# A minibinder against a phage-related protein from Gammaproteobacteria

Target sequence: MKRIIWLGSSYDELLEFSKQAKQVAGYNLDRVQRGLEPADWKPMASIGKGVKEIRIHVENEYRVIYAAQFADGIYILHAFIKKTQKTSQKDLELAKKRFKEIAQYKSEV

Starting binder, 91 residues: MYKAVEITAESDEPLDEQTAKDEIKDALSKKVKSYISAGRKVDGNTYSAIILADDEKDAKKIVDIFKKKFPKVDAEISDAPVNPLLEEDEQ

Predicted structure:
Amino acid sequence: MKRIIWLGSSYDELLEFSKQAKQVAGYNLDRVQRGLEPADWKPMASIGKGVKEIRIHVENEYRVIYAAQFADGIYILHAFIKKTQKTSQKDLELAKKRFKEIAQYKSEV
Amino acid sequence: MYKAVEITAESDEPLDEQTAKDEIKDALSKKVKSYISAGRKVDGNTYSAIILADDEKDAKKIVDIFKKKFPKVDAEISDAPVNPLLEEDEQ
């Protein structure tokens, strides 16, 4: 199974999810670690090549943005509640920033 | 401890996505006290779903619901893997 690599504050962001949202997130991340796709996801090519978004539909609309195309692990970029039909620019820019940081992280490990 | 129910259900005719999803949601809400949808997909004749249940009894009710609504159902119930995001529940 691939390991999970939490960029920036992404682990703390996910820990703030409700219990139901964490149940779904953990289940889907385990699938991704086994080389499978999440149960409900979409591509996020605007953030970067191979970037995907796990969609979680419980009491709120939760999102987990990740990249799994790297051999060394699954990079979690950002976890948040989608408050409108449109993902906020702030959330997109944070995920883009963290995506760019993957190359730097890998060179330091 | 919770269970993961993985279902692939086949209809004899193509499914209307919204109708099929609404009918399953209604049946689950009436018969299962607690469940969480981890995802679902309708593609042609096929309804695929992953549903998390509190225990095996509820997981079996979920499988039963699909078996009553579809002529062909492939279902697997398993223990959900350890979820480190929920480890605080054991303190």
């Amino acid at each position: 199974m691939k390991r999970i690599i939490w960029l920036g504050s992404s682990y703390d962001e996910l820990l703030e999810f409700s219990k139901q949202a964490k149940q779904v997130a953990g289940y889907n991340l385990d699938r991704v670690q086994r080389g499978l796709e999440p149960a409900d996801w979409k591509p996020m090519a605007s953030i970067g090549k191979g970037v995907k978004e796990i969609r979680i539909h419980v009491e709120n609309e939760y999102r987990v943005i990740y990249a799994a195309q790297f051999a060394d692990g699954i990079y979690i970029l950002h976890a948040f509640i989608k408050k409108t039909q449109k993902t906020s620019q702030k959330d997109l820019e944070l995920a883009k920033k963290r995506f760019k940081e993957i190359a730097q992280y890998k060179s330091e490990v | 401890m919770y269970k993961a129910v993985e279902i692939t259900a086949e209809s004899d005719e193509p499914l209307d996505e919204q109708t099929a999803k609404d009918e399953i949601k209604d049946a689950l809400s009436k018969k299962v006290k607690s469940y969480i949808s981890a995802g679902r997909k309708v593609d042609g004749n096929t309804y695929s779903a992953i549903i998390l249940a509190d225990d095996e009894k509820d997981a079996k009710k979920i499988v039963d619901i699909f078996k009553k609504k579809f002529p062909k159902v492939d279902a697997e119930i398993s223990d959900a893997p350890v979820n480190p995001l929920l480890e605080e529940d054991e303190q």

The site is mostly helical, centred on target Lys19 to Arg31. The binder's strands cover target Gln20, Gln23, Val24, Tyr27 and Arg31, while its C-terminal loop runs past target Gly26 and Lys22 towards Tyr11 and Leu14.

All structures and outcomes here are computed, with nothing measured in a lab. Each step makes replacements in the parent sequence, the best binder up to that point.

## Strand 2 and the C-terminal loop

The Lys21Arg+Ile36Leu variant should bind the target more tightly than the starting binder. On strand 2, Leu36 lies against target Gln20, Gln23 and Val24, as isoleucine does, while neither side chain at helix position 21 makes a lasting contact. Leucine branches farther from the backbone and may fit this patch better, but its effect is not isolated. Both replacements enter the parent sequence.

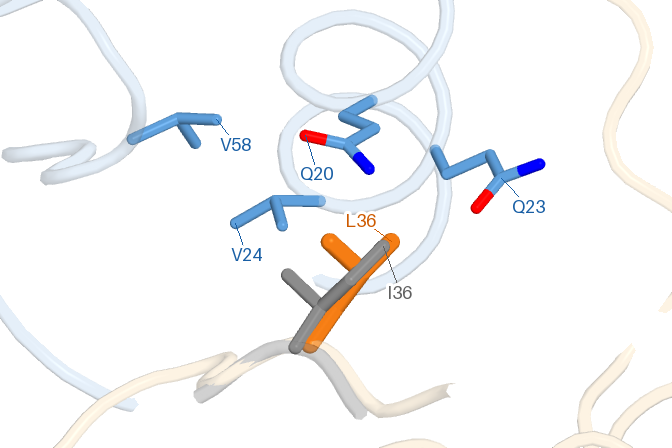
Ile36Leu beside target Gln20, Gln23, Val24 and Val58, with the old side chain gray, the new one orange and target residues blue. Dashes in these pictures mark polar contacts in a single prediction; some don't hold up in repeat predictions, and the text doesn't count them.

If Glu90Asp were made, binding would probably be improved. Near the binder's C terminus, Glu90 forms a salt bridge with target Lys19, whereas Asp90 rests against that lysine and makes a backbone hydrogen bond to it. The shorter side chain may let the loop settle closer while keeping its negative charge. Asp90 is carried forward.

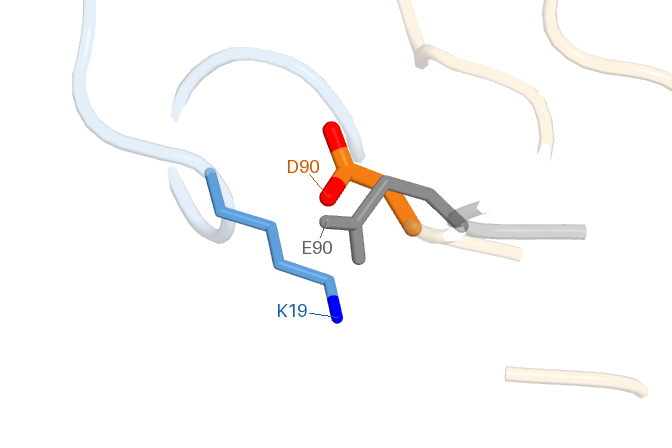
Glu90Asp with target Lys19.

For Leu36Asn+Asn83Leu, predicted affinity falls sharply relative to the parent sequence, and the pair is dropped. The variant has no reliable placement on the target, so only the old contacts offer clues. Asn36 offers less nonpolar surface to target Gln20, Gln23 and Val24, and a leucine side chain cannot reproduce the hydrogen bonds from binder Asn83 to the backbone of target Lys22 and Gln23. Either loss could be responsible.

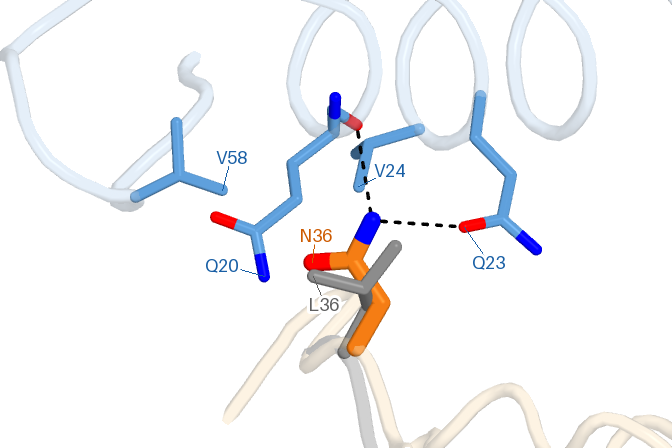
Leu36Asn with target Gln20, Gln23, Val24 and Val58.

The Pro81Lys+Leu86Phe variant should bind less tightly than the parent sequence and is not kept. Binder Pro81 sits against target Tyr27 and Asp30, which the flexible lysine only grazes. Leu86 covers target Lys22 and Gln23, while Phe86 leaves Gln23 and reaches target Trp6, Tyr11, Leu14, Gly26 and Leu29. Binder Tyr2 and Ala80 gain contacts, but Asn83 loses its hydrogen bonds to the target backbone and Leu36 loses target Gln23. The rearrangement seems to cost more than the new packing returns.

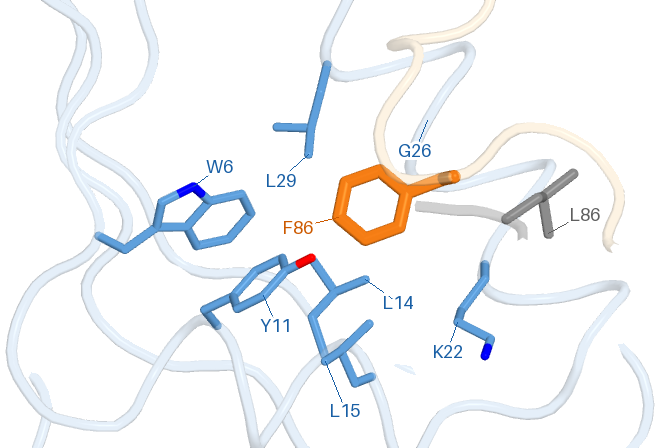
Leu86Phe among target Trp6, Tyr11, Leu14, Lys22, Gly26 and Leu29.

## The sheet against the target helix

If Ala4Tyr+Asp90Asn were made, binding would probably be severely compromised. In the parent sequence, Ala4 on strand 1 meets target Tyr27 and Asp90 meets target Lys19. The variant yields no dependable complex, but tyrosine may crowd the first contact, and asparagine removes the charge at the second. Neither is retained.

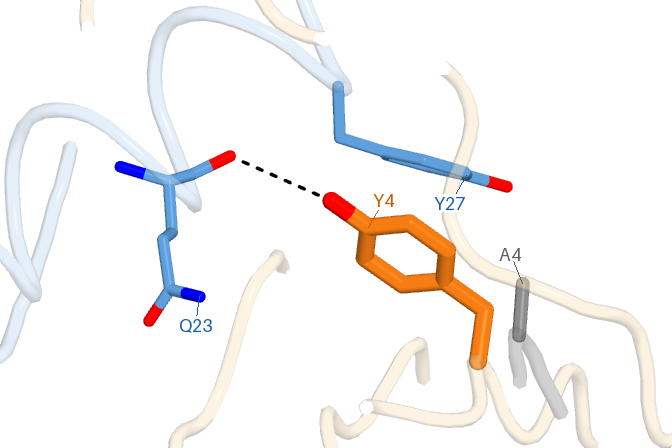
Ala4Tyr with target Gln23 and Tyr27.

For Ala4Tyr+Ile50Val, expected affinity drops steeply, so the parent sequence stands. Tyr4 still touches target Tyr27. On strand 3, the smaller Val50 keeps isoleucine's contacts with target Tyr27 and Ala39 but no longer reaches Arg31. Binder Leu52 and Pro81 both lose target Tyr27, which suggests that bulk at position 4 displaces the ring's other partners, although the valine may contribute too.

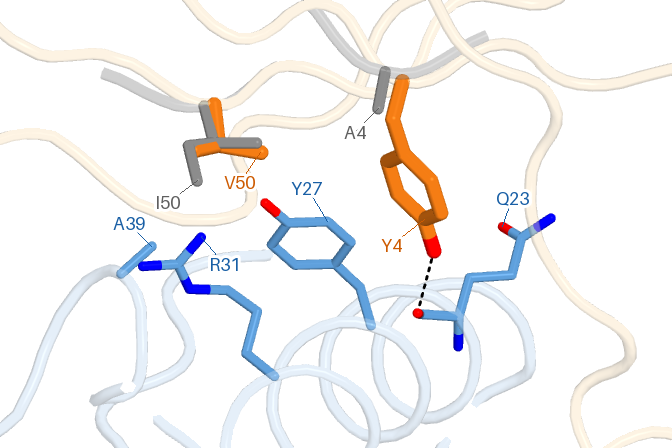
Ala4Tyr+Ile50Val with target Gln23, Tyr27, Arg31 and Ala39.

The Leu36Phe variant should bind far less tightly than the parent sequence and is discarded. Leucine fits against target Gln20, Gln23 and Val24, whereas the phenylalanine variant cannot be placed with confidence. This step isolates position 36 and suggests that hydrophobicity is not enough: a rigid ring is probably too large or poorly shaped for this helix surface.

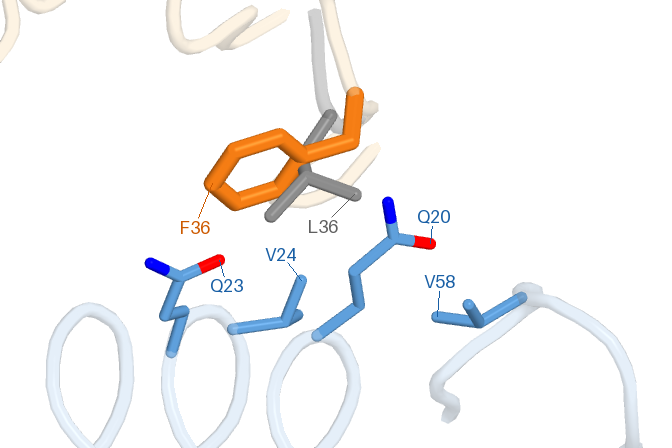
Leu36Phe with target Gln20, Gln23, Val24 and Val58.

## The loop around target Trp6 and Lys19

With Ser37Ile+Leu85Tyr, binding would probably be greatly improved. Binder position 37 only brushes target Val24, as serine or as isoleucine. In the loop, Leu85 contacts target Trp6, Leu14, Lys22 and Ala25, and Tyr85 keeps Trp6 and Leu14 while exchanging the others for Tyr11, Gly26 and Leu29. A broad ring plausibly suits this aromatic and aliphatic patch, though isoleucine, which favors strands, could also help. Both are carried forward, even though binder Asp90 loses its backbone hydrogen bond to target Lys19.

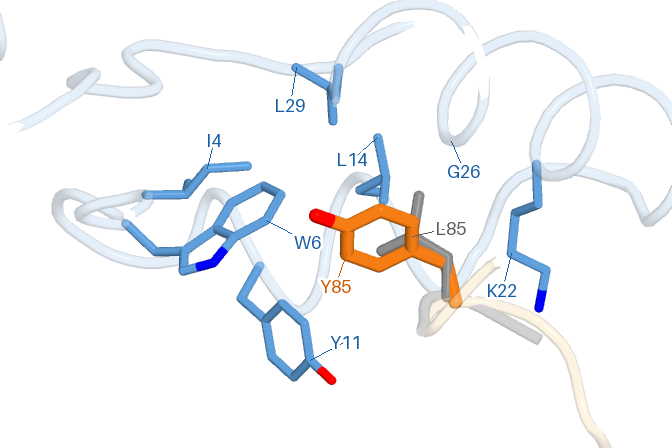
Leu85Tyr among target Ile4, Trp6, Tyr11, Leu14, Lys22, Gly26 and Leu29.

For Asp90Asn alone, predicted affinity falls a long way. In the current parent sequence, Asp90 lies against target Lys19 and forms a salt bridge with it, while Asn90 holds no persistent contact. The side chains are nearly the same size, so the lost charge is the likely cause. Aspartate stays.

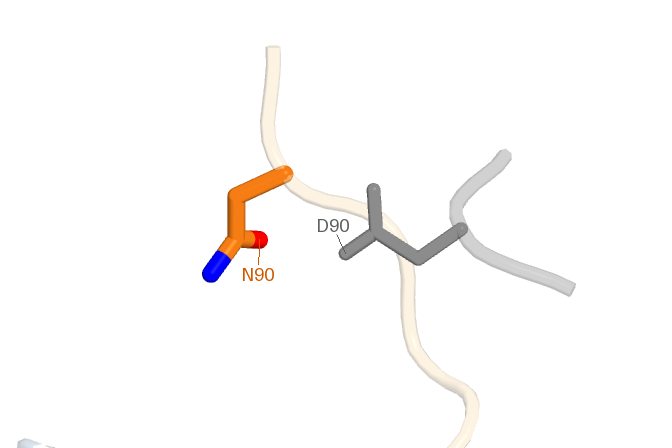
Asp90Asn, with the old binder laid onto the new pose and no target residue close enough to draw.

The Leu52Ile+Leu86Tyr variant should bind much more weakly than the parent sequence and is set aside. Ile52 on strand 3 keeps leucine's contact with target Tyr27. Tyr86 keeps target Lys22 and Gln23 and extends to Lys19, while binder Asp90 loses its packing against that lysine. The ring may be competing with Asp90, though altered branching at position 52 could also matter.

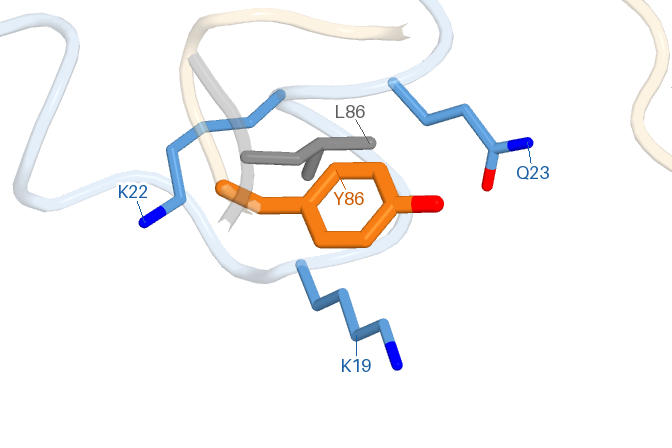
Leu86Tyr with target Lys19, Lys22 and Gln23.

## The strands near target Asn28, Arg31 and Asp40

If Glu6Phe+Gly39Arg were made, binding would probably suffer badly. Phe6 removes the strand 1 salt bridge to target Arg31, and Arg39 puts a long side chain where glycine just skims target Ala39 and Asp40. Crowding at either position is possible, but there is no trustworthy bound structure to show it. The parent sequence is unchanged.

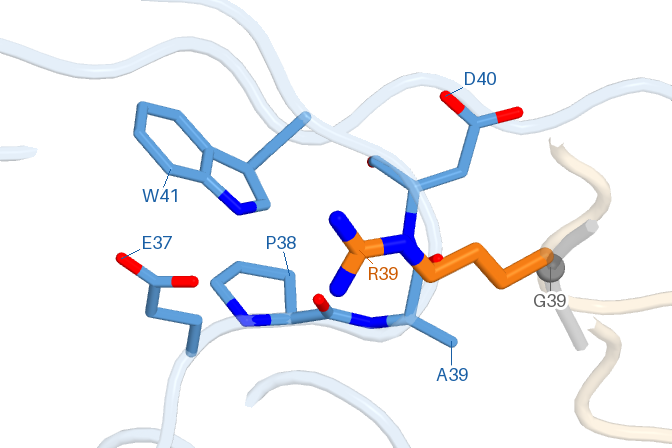
Gly39Arg, with the variant laid onto the earlier design's pose, beside target Glu37, Pro38, Ala39, Asp40 and Trp41.

For Ala38Trp+Asp90Glu, computed affinity falls heavily, and neither replacement is kept. Binder Ala38 sits against target Tyr27 and makes a backbone hydrogen bond to target Asn28, a close approach that probably leaves no room for tryptophan. Glu90 also undoes the earlier favorable shortening beside target Lys19. The variant's own contacts are too uncertain to interpret.

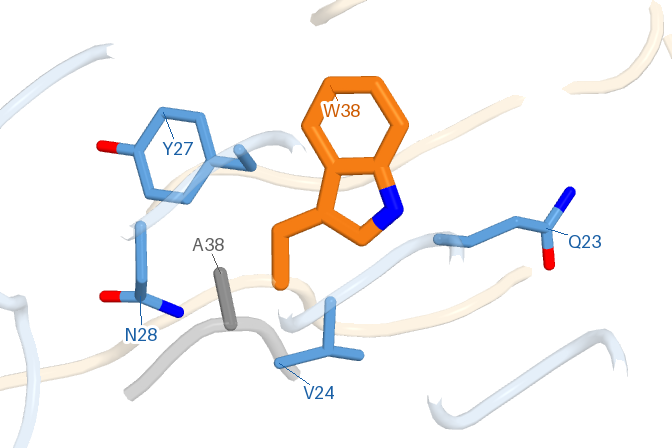
Ala38Trp with target Gln23, Val24, Tyr27 and Asn28.

The Glu6Met+Arg40Asn variant should bind more tightly than the parent sequence, and both replacements are adopted. Met6 gives up the salt bridge to target Arg31 for a glancing contact, and binder position 40 only grazes target Ala39 and Asp40 before and after. These contacts do not explain the gain, but they suggest that this salt bridge is dispensable.

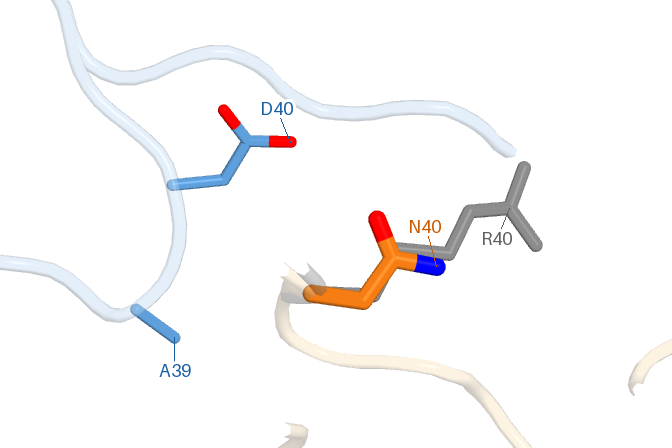
Arg40Asn with target Ala39 and Asp40.

## Around target Gln23

If Ala4Tyr+Leu86Tyr were made, binding would probably be much weaker. No convincing bound arrangement emerges to replace the contacts of Ala4 with target Tyr27 and of Leu86 with target Lys22 and Gln23. Each tyrosine also appears in an earlier unfavorable pair, consistent with limited room, but neither is tested alone. Both are dropped.

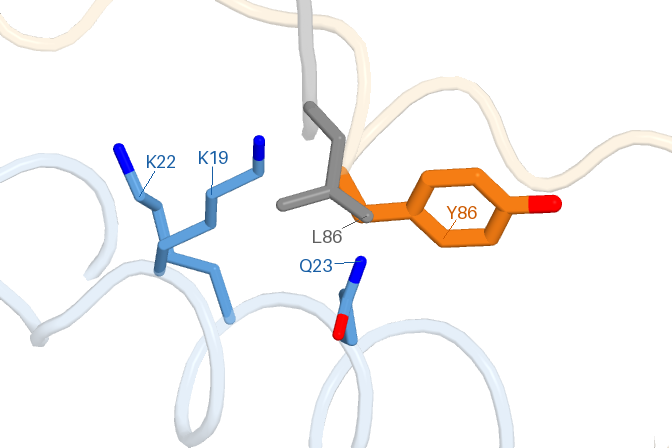
Leu86Tyr beside target Lys19, Lys22 and Gln23.

For Arg21Pro+Leu36Phe, predicted affinity falls far below that of the parent sequence, which is retained. Binder Arg21 now lies near the like charge of target Arg55. Proline removes that pairing and makes no stable contact, but may disrupt the binder's helix. Phe36 keeps target Gln20 and Gln23 but loses Val24, and its poor showing alone suggests it could account for the result.

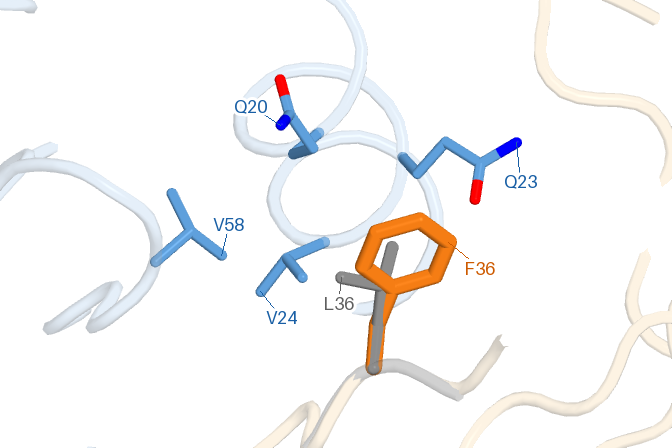
Leu36Phe beside target Gln20, Gln23, Val24 and Val58.

The Arg21Glu+Leu36His variant should bind far less tightly than the parent sequence and is not adopted. Glu21 could in principle attract target Arg55, yet it finds no steady partner. His36 holds only target Gln20, losing Gln23 and Val24, while binder Tyr2 picks up Gln23. A polar ring probably fits this patch poorly, although the charge reversal may share the blame.

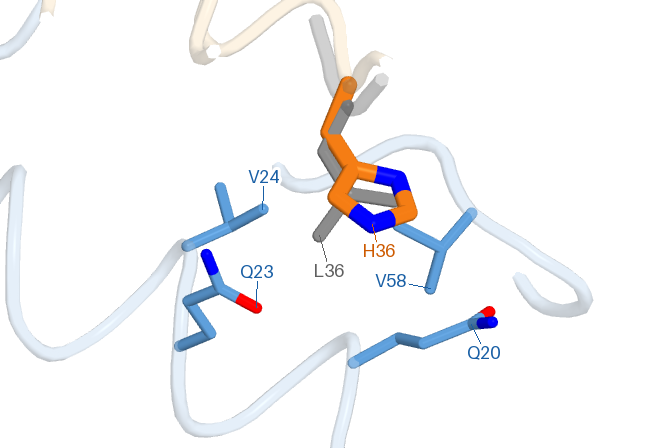
Leu36His with target Gln20, Gln23, Val24 and Val58.

## The whole interface

The best design overall carries Glu6Met+Lys21Arg+Ile36Leu+Ser37Ile+Arg40Asn+Leu85Tyr+Glu90Asp. Its interface is modelled with confidence, and it is predicted to bind far more tightly than the starting binder.

Final sequence: MYKAVMITAESDEPLDEQTARDEIKDALSKKVKSYLIAGNKVDGNTYSAIILADDEKDAKKIVDIFKKKFPKVDAEISDAPVNPYLEEDDQ

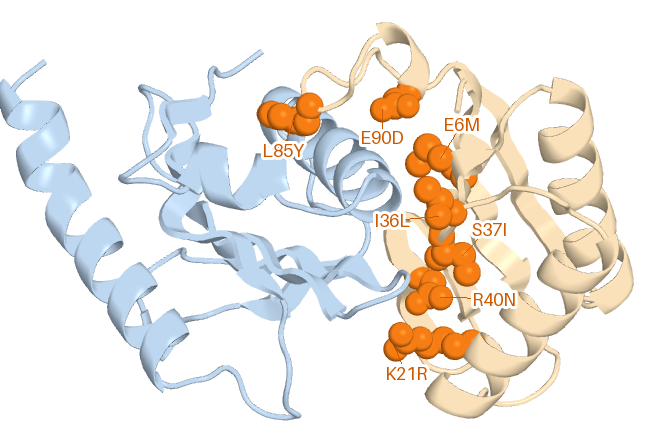
The final complex, with the target pale blue, the binder pale orange and side chains that differ from the start as orange spheres.

## What this target wants from a binder

On the binder's sheet, the predictions favor compact nonpolar side chains. Leu36 covers target Gln20, Gln23 and Val24, while Ala4, Ala38, Ile50 and Leu52 surround target Tyr27.

In the loop, they favor Pro81 against target Tyr27 and Asp30, Asn83 hydrogen bonding to the target helix backbone, an aromatic Tyr85 on the patch around target Trp6, and Leu86 over target Lys22 and Gln23. A short acidic residue, Asp90, suits target Lys19.

The clearest things to avoid are phenylalanine at binder position 36 and loss of the charge at 90, each tested alone. Evidence from paired replacements also argues against large side chains at binder positions 4, 38 and 39, aromatic rings at 86, and changes that cost Asn83 its hydrogen bonds.